# A minibinder against a phage tail assembly chaperone

A methionine on a strand of the target lies between two helices of an 88-residue minibinder, with aromatic and polar side chains around it. The target is a tail assembly chaperone from an unclassified Caudoviricetes phage, or possibly one domain of it.

Target: MTGSKGKTDMKFYLTFGVQYPSVPHPTWAGADKDGWVAIEARDYDAARELAVAHFKTHWSMLYPAEHFPEEYNKRRFYPKGQLALLTAEGMEVKP

Starting binder: SRIRKILEKLVDHHIEVAKREFKRYGISKEEANEIKKYIEELIDIDDIEEGLEILEKYLEERKIPEQIIKALLEALKFTLILKKDLNQ

This is the structural model for those sequences.
């Protein structure tokens, strides 16, 4: 609980794109084209560093929270919702 | 039309989100605008998979980095899905 995620952290949403779901994701079995991973980080570059550390180049979009699709589109495009929360402390997978 | 404007706004939104990645990979504002216009021409395609194949080929021919191609394919797919939903 000593991280910097309080008032200075920003929220980002990472997606896995339109890649064919017929093959497993190379770095994370929970990856799914129908959901997102929430990332809390100081800025875009920090969020991207976390994304690369956990998924290398196997991701599609990294949305700042203010640019994530509106609720209707979000539910339509990503029906599985949030797959995990990623911070500097690690990844907390949704049960 | 009203539907067309909504769809163009979604494309523009995805281009705006991807601009940091464009800059990281050296894609100029002018090239990003050309790509946006090309994606907008694909809005009228009915077959989503056909549209994605056309866009992917266009981007590969222009030597767009694979990371950027993935983002742009996501943008077109969701735009075409939204088009189908709005035209129901």
């Amino acid at each position: 609980m000593t991280g910097s995620k309080g008032k200075t952290d920003m929220k980002f949403y990472l997606t896995f794109g339109v890649q064919y779901p017929s093959v497993p994701h190379p770095t994370w079995a929970g990856a799914d084209k129908d959901g997102w991973v929430a990332i809390e980080a100081r800025d875009y570059d920090a969020a991207r560093e976390l994304a690369v550390a956990h998924f290398k180049t196997h991701w599609s979009m990294l949305y700042p929270a203010e640019h994530f699709p509106e609720e209707y589109n979000k539910r339509r495009f990503y029906p599985k919702g949030q797959l995990a929360l990623l911070t500097a402390e690690g990844m907390e997978v949704k049960p | 039309s009203r539907i067309r404007k909504i769809l163009e706004k979604l494309v523009d939104h995805h281009i705006e989100v991807a601009k940091r990645e464009f800059k990281r990979y050296g894609i100029s504002k002018e090239e990003a605008n050309e790509i946006k216009k090309y994606i907008e021409e694909l809005i009228d395609i009915d077959d989503i998979e056909e549209g994605l194949e056309i866009l992917e080929k266009y981007l590969e021919e222009r030597k767009i980095p694979e990371q950027i191609i993935k983002a742009l394919l996501e943008a077109l797919k969701f735009t075409l899905i939204l088009k189908k939903d709005l035209n129901q």

All structures here are computed, and the effect of each edit is inferred from those predictions, not measured. Edits always name binder residues, and each mutant is made from the incumbent, the best design so far.

## Helices 1 and 4 around target Trp59 and Met61

The first mutant is p.Gln67His, in helix 4. The glutamine rests against target Trp59 and hydrogen-bonds to its backbone. With this edit, the predicted association seems to deteriorate. Histidine keeps both contacts, while binder Lys70 loses its hydrogen bond to the backbone of target Thr57. These contacts do not clearly explain the decline.

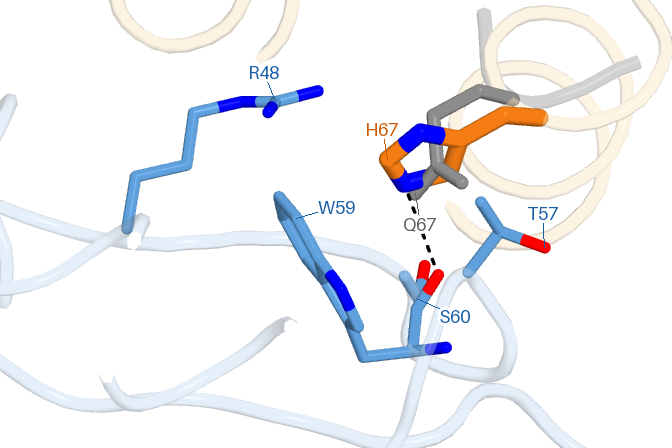
The p.Gln67His edit, with the old side chain gray, the new one orange, and target Arg48, Thr57, Trp59 and Ser60 blue. Only one of the repeated predictions is pictured each time, with dashes for its possible hydrogen bonds; the text follows the consensus of the predictions, so the two can differ.

Next comes p.Glu21Asp/p.Lys70Pro/p.Ile81Glu. Glu21, in helix 1, hydrogen-bonds to target Tyr44 and forms a salt bridge with target Arg48. In helix 4, Lys70 bonds to target Thr57 and Ser60, and Ile81 touches target Arg76. The combination is likely very detrimental to binding. Asp21 keeps the glutamate's partners, but binder Gln67 lets go of target Trp59. Proline may distort helix 4, though its effect is not isolated.

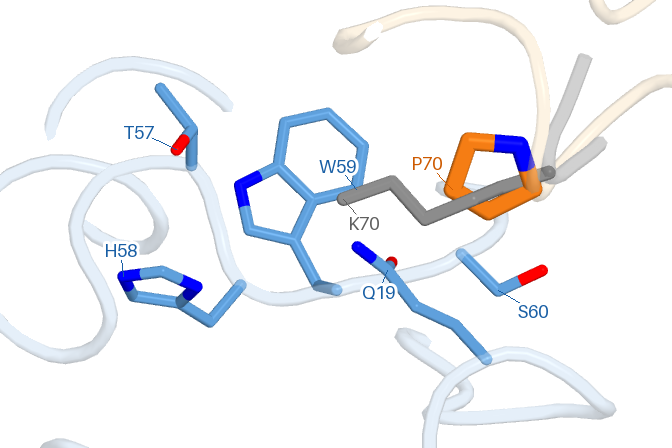
The p.Lys70Pro edit beside target Gln19, Thr57, Trp59 and Ser60.

The edit p.Ala18Val enlarges a helix 1 alanine that grazes target Met61. It leaves an about equally good binder in the prediction and is not kept. Valine meets the methionine more fully, apparently to little benefit.

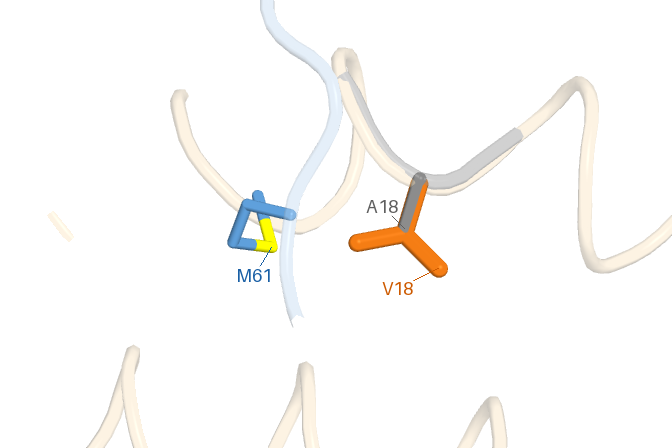
The p.Ala18Val edit beside target Met61.

With p.Gln67Tyr, the glutamine bonded to target Trp59 changes again. This mutant is predicted to underperform the incumbent by a wide margin. Tyrosine still touches the tryptophan but loses the backbone hydrogen bond, and binder Lys70 loses its bond to target Thr57. Taken with histidine, this suggests that rings fit here less well than a flexible amide.

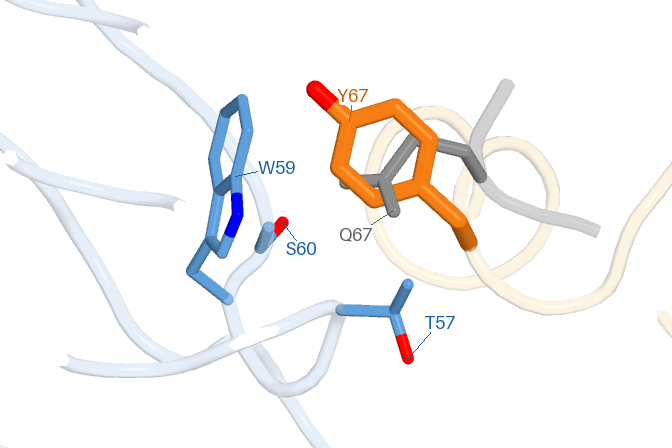
The p.Gln67Tyr edit near target Thr57, Trp59 and Ser60.

## The patches around target Arg48, Lys33 and Ser60

In p.Val17Ile/p.Arg24Ala/p.Ala71Leu, the original valine touches target Met61, Tyr63 and His67, the arginine pairs with target Asp45, and the alanine sits on target Met61. According to the prediction, the mutant is much worse at holding the target. Ile17 and Leu71 keep the same partners. The salt bridge from position 24 disappears, although binder Arg20 takes up target Asp45. That exchange or crowding around the methionine could be responsible.

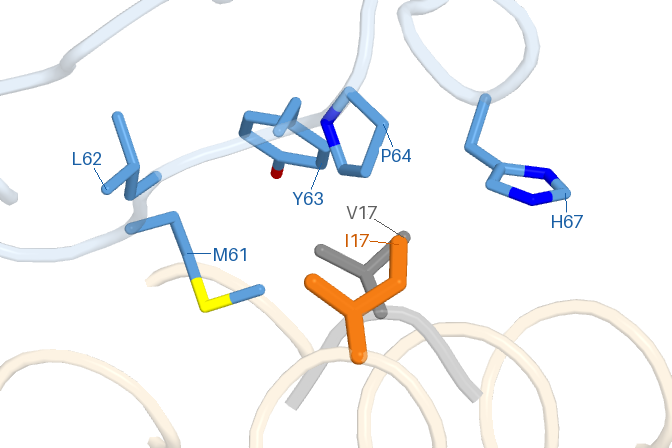
The p.Val17Ile edit against target Met61, Tyr63 and His67.

The single edit p.Glu21Tyr replaces the carboxylate that engages target Tyr44 and Arg48. If it goes ahead, the incumbent is expected to remain by far the better binder. The mutant cannot be placed reliably on the target. A likely reason is that a bulky, neutral ring cannot supply the charge that pairs with the arginine.

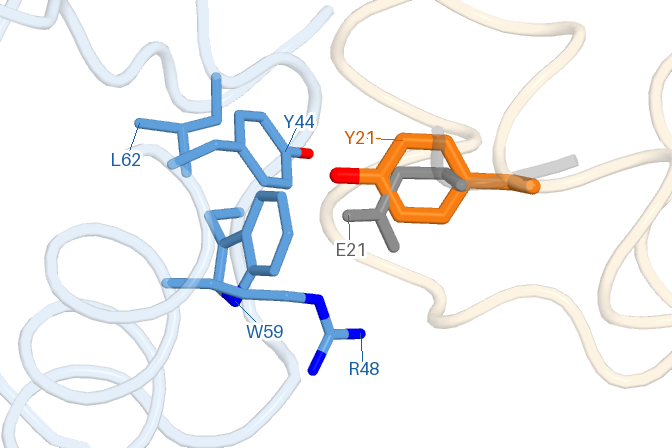
The p.Glu21Tyr edit, laid onto the incumbent's pose, near target Tyr44, Arg48 and Trp59.

The mutant p.Glu21Trp/p.Glu74Leu/p.Lys77Arg changes that glutamate along with two helix 4 residues. Glu74 hydrogen-bonds to target Thr15, Ser60, Tyr63 and Tyr78, while Lys77 lies on target Val18, near target Lys33. With these edits, the modelled association seems to deteriorate sharply, and no dependable bound arrangement emerges. Leucine cannot sustain the hydrogen-bond network, but any of the three edits could contribute.

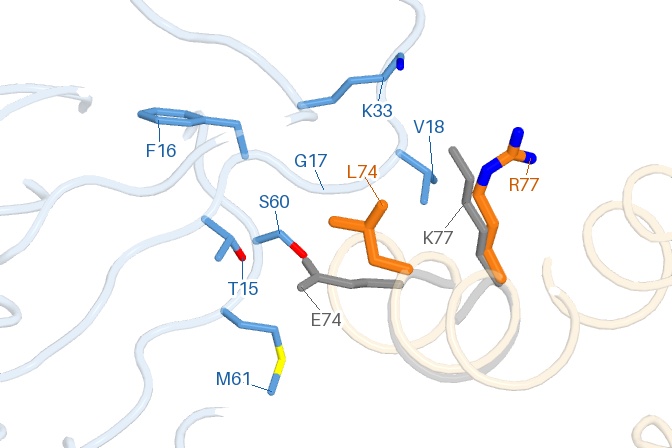
The p.Glu74Leu/p.Lys77Arg edits, laid onto the incumbent's pose, near target Thr15, Val18, Lys33 and Ser60.

In p.Glu21Lys/p.Tyr25Trp/p.Lys70Ile, the edits replace the acidic partner of target Arg48, a helix 1 tyrosine that brushes that arginine, and the lysine on target Thr57 and Ser60. The set is likely highly detrimental to binding. Its placement is too uncertain to read contacts from, though a positive Lys21 would plausibly repel the target's arginine.

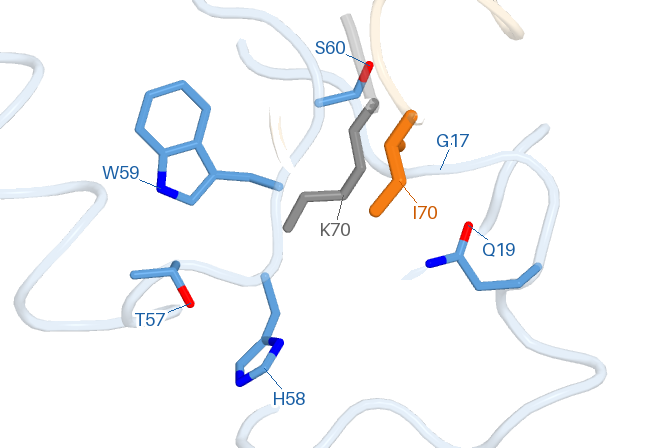
The p.Lys70Ile edit near target Gln19, Thr57 and Ser60.

Now p.Lys77Arg is made alone, at the lysine touching target Val18 near target Lys33. It leaves a far weaker predicted binder, with no trustworthy docking. Charge is conserved, so the size or shape of the guanidinium beside a target lysine may be the problem, but no contacts confirm this.

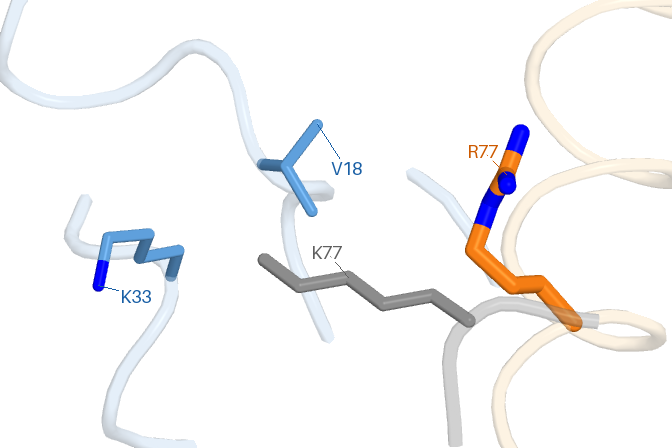
The p.Lys77Arg edit beside target Val18 and Lys33.

The mutant p.His13Thr/p.Lys70Leu/p.Ala71Trp replaces a helix 1 histidine bonded to the backbone of target His67, the lysine on target Thr57 and Ser60, and the alanine on target Met61. It is predicted to underperform the incumbent. Thr13 hardly reaches the target, while Trp71 spreads over target Ser60, Met61 and Leu62. Binder Val17 loses the methionine and binder Gln67 its hydrogen bond, so the tryptophan may gain contact at its neighbours' expense.

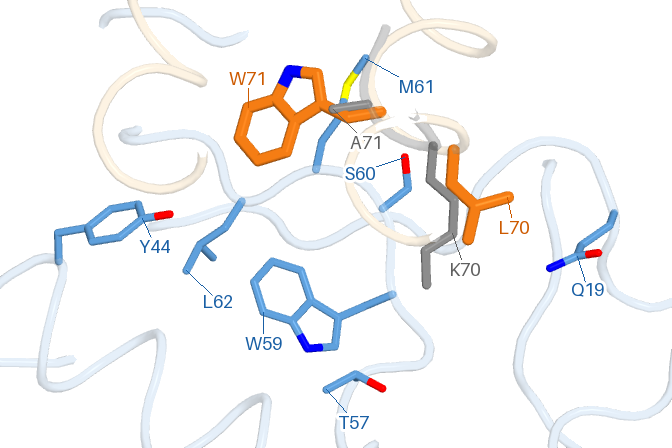
The p.Lys70Leu/p.Ala71Trp edits along target Trp59, Ser60, Met61 and Leu62.

## Helix 4 from target Phe77 to Ser60

The edit p.Phe78Leu replaces a ring lying against target Phe77 and Tyr78. According to the prediction, it makes the binder better at holding the target, and this mutant becomes the incumbent. Leucine keeps both aromatic partners. Binder Leu52, Glu74 and Leu82 gain contact with target Val18, Gly17 and Phe77, respectively, suggesting that the smaller side chain lets the surfaces settle closer.

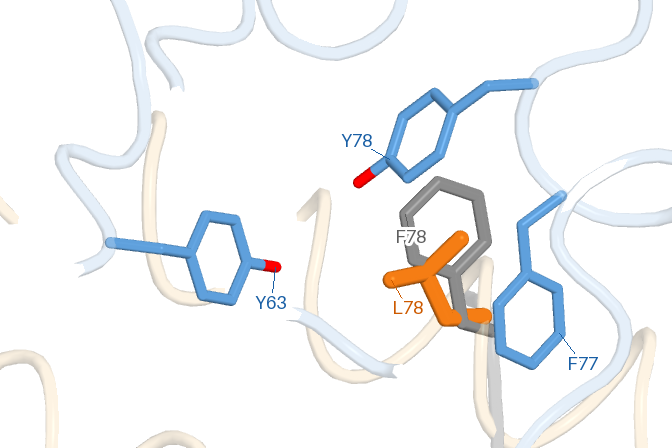
The p.Phe78Leu edit among target Tyr63, Phe77 and Tyr78.

On that background, p.Lys70Thr shortens the residue hydrogen-bonded to target Thr57 and Ser60. If it goes ahead, the incumbent is expected to be outperformed, so the edit is carried forward. Threonine touches the serine but makes neither bond. Those bonds thus appear dispensable, although the contacts do not explain the gain.

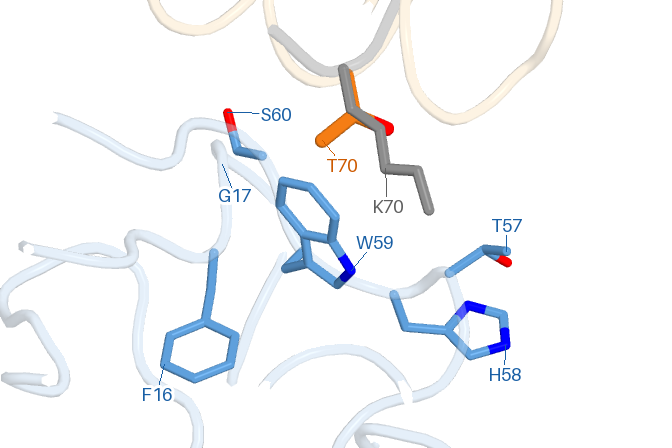
The p.Lys70Thr edit near target Gly17, Thr57 and Ser60.

Next door, p.Ala71Ile replaces an alanine that now only skims target Ser60 and Met61. The predicted association seems to hold, and the incumbent stays. Isoleucine lies against both residues, but as at binder position 18, added contact with this strand seems to buy little.

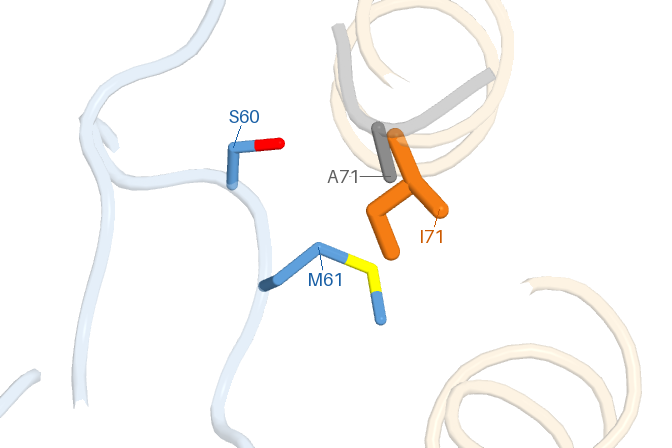
The p.Ala71Ile edit beside target Ser60 and Met61.

## Helix 2 and the contact faces of helices 1 and 4

The edit p.Glu31Lys reverses a charge in helix 2, at a residue with no persistent target contact. It is likely neutral for binding and is not kept. The lysine finds no lasting partner either, which probably explains the indifference.

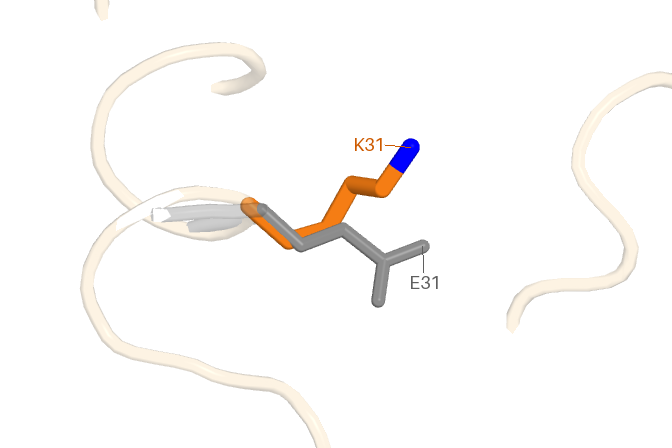
The p.Glu31Lys edit, with no target residue close enough to draw.

In p.Val17Met/p.Leu73Ile/p.Lys77Tyr, the original valine touches target Met61, Tyr63 and His67, and both helix 4 residues touch target Val18. The set leaves a stronger predicted binder and is carried forward. Met17 keeps the valine's partners, Ile73 largely withdraws, and Tyr77 covers target Val18 without putting a positive charge near target Lys33. Relief of that repulsion may help, as may methionine's flexibility, but no edit can be credited alone.

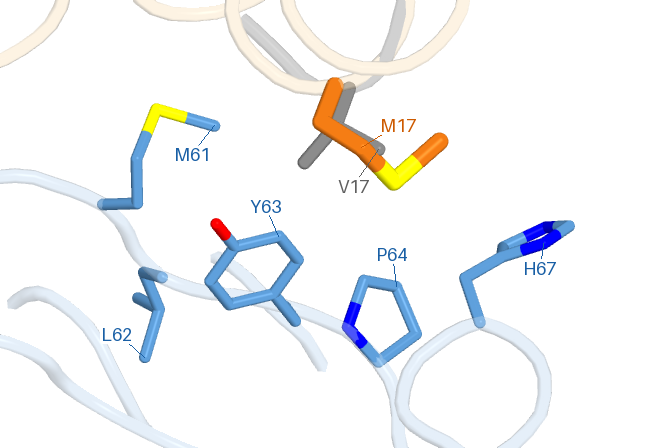
The p.Val17Met edit against target Met61, Tyr63 and His67.

The mutant p.Leu10Val/p.Glu21Ser/p.Leu82Lys alters a helix 1 leucine grazing target Phe77, the glutamate on target Tyr44, Arg48 and Trp59, and a helix 4 leucine on target Arg76 and Phe77. It is predicted to fall far short of the incumbent, and its bound position is unresolved. Losing the salt bridge and bringing Lys82 toward target Arg76 are both plausible causes.

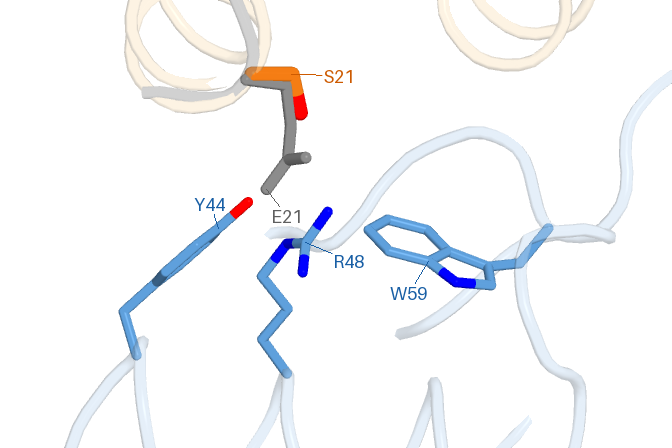
The p.Glu21Ser edit, laid onto the incumbent's pose, near target Tyr44, Arg48 and Trp59.

## The whole interface

The best design carries p.Val17Met/p.Lys70Thr/p.Leu73Ile/p.Lys77Tyr/p.Phe78Leu. Its interface is modelled with confidence, and it is predicted to bind far better than the starting binder.

Final binder: SRIRKILEKLVDHHIEMAKREFKRYGISKEEANEIKKYIEELIDIDDIEEGLEILEKYLEERKIPEQIITALIEALYLTLILKKDLNQ

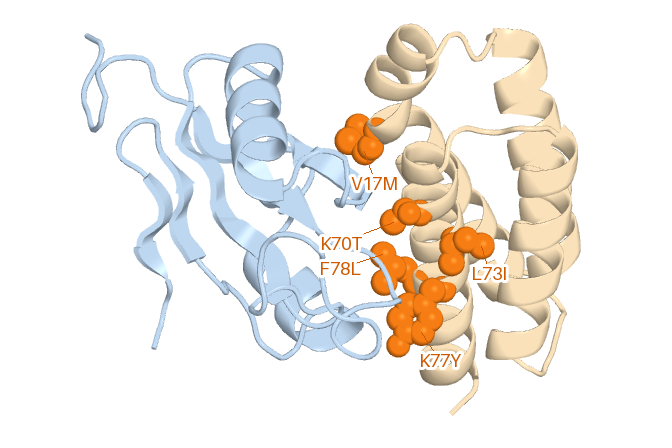
The final complex, with the target pale blue, the binder pale orange, and side chains that differ from the start as orange spheres.

The predictions favor a binder that keeps its polar anchors: Glu21 against target Tyr44 and Arg48, Gln67 on the backbone of target Trp59, and Glu74 among target Thr15, Ser60 and Tyr78. Single edits support the first two, while Glu74 changes only in combination. Binder His14 bonds to target Tyr63, and binder Arg24 and Asp85 pair with target Asp45 and Arg76, though their individual worth is untested.

Around these anchors, the predictions favor leucine over phenylalanine at binder position 78 and threonine over lysine at 70. Met17, Ile73 and an uncharged Tyr77 are favored as a set, and alanine suffices at 18 and 71. They disfavor rings at 67, arginine at 77, and every tested mutant that gives up Glu21.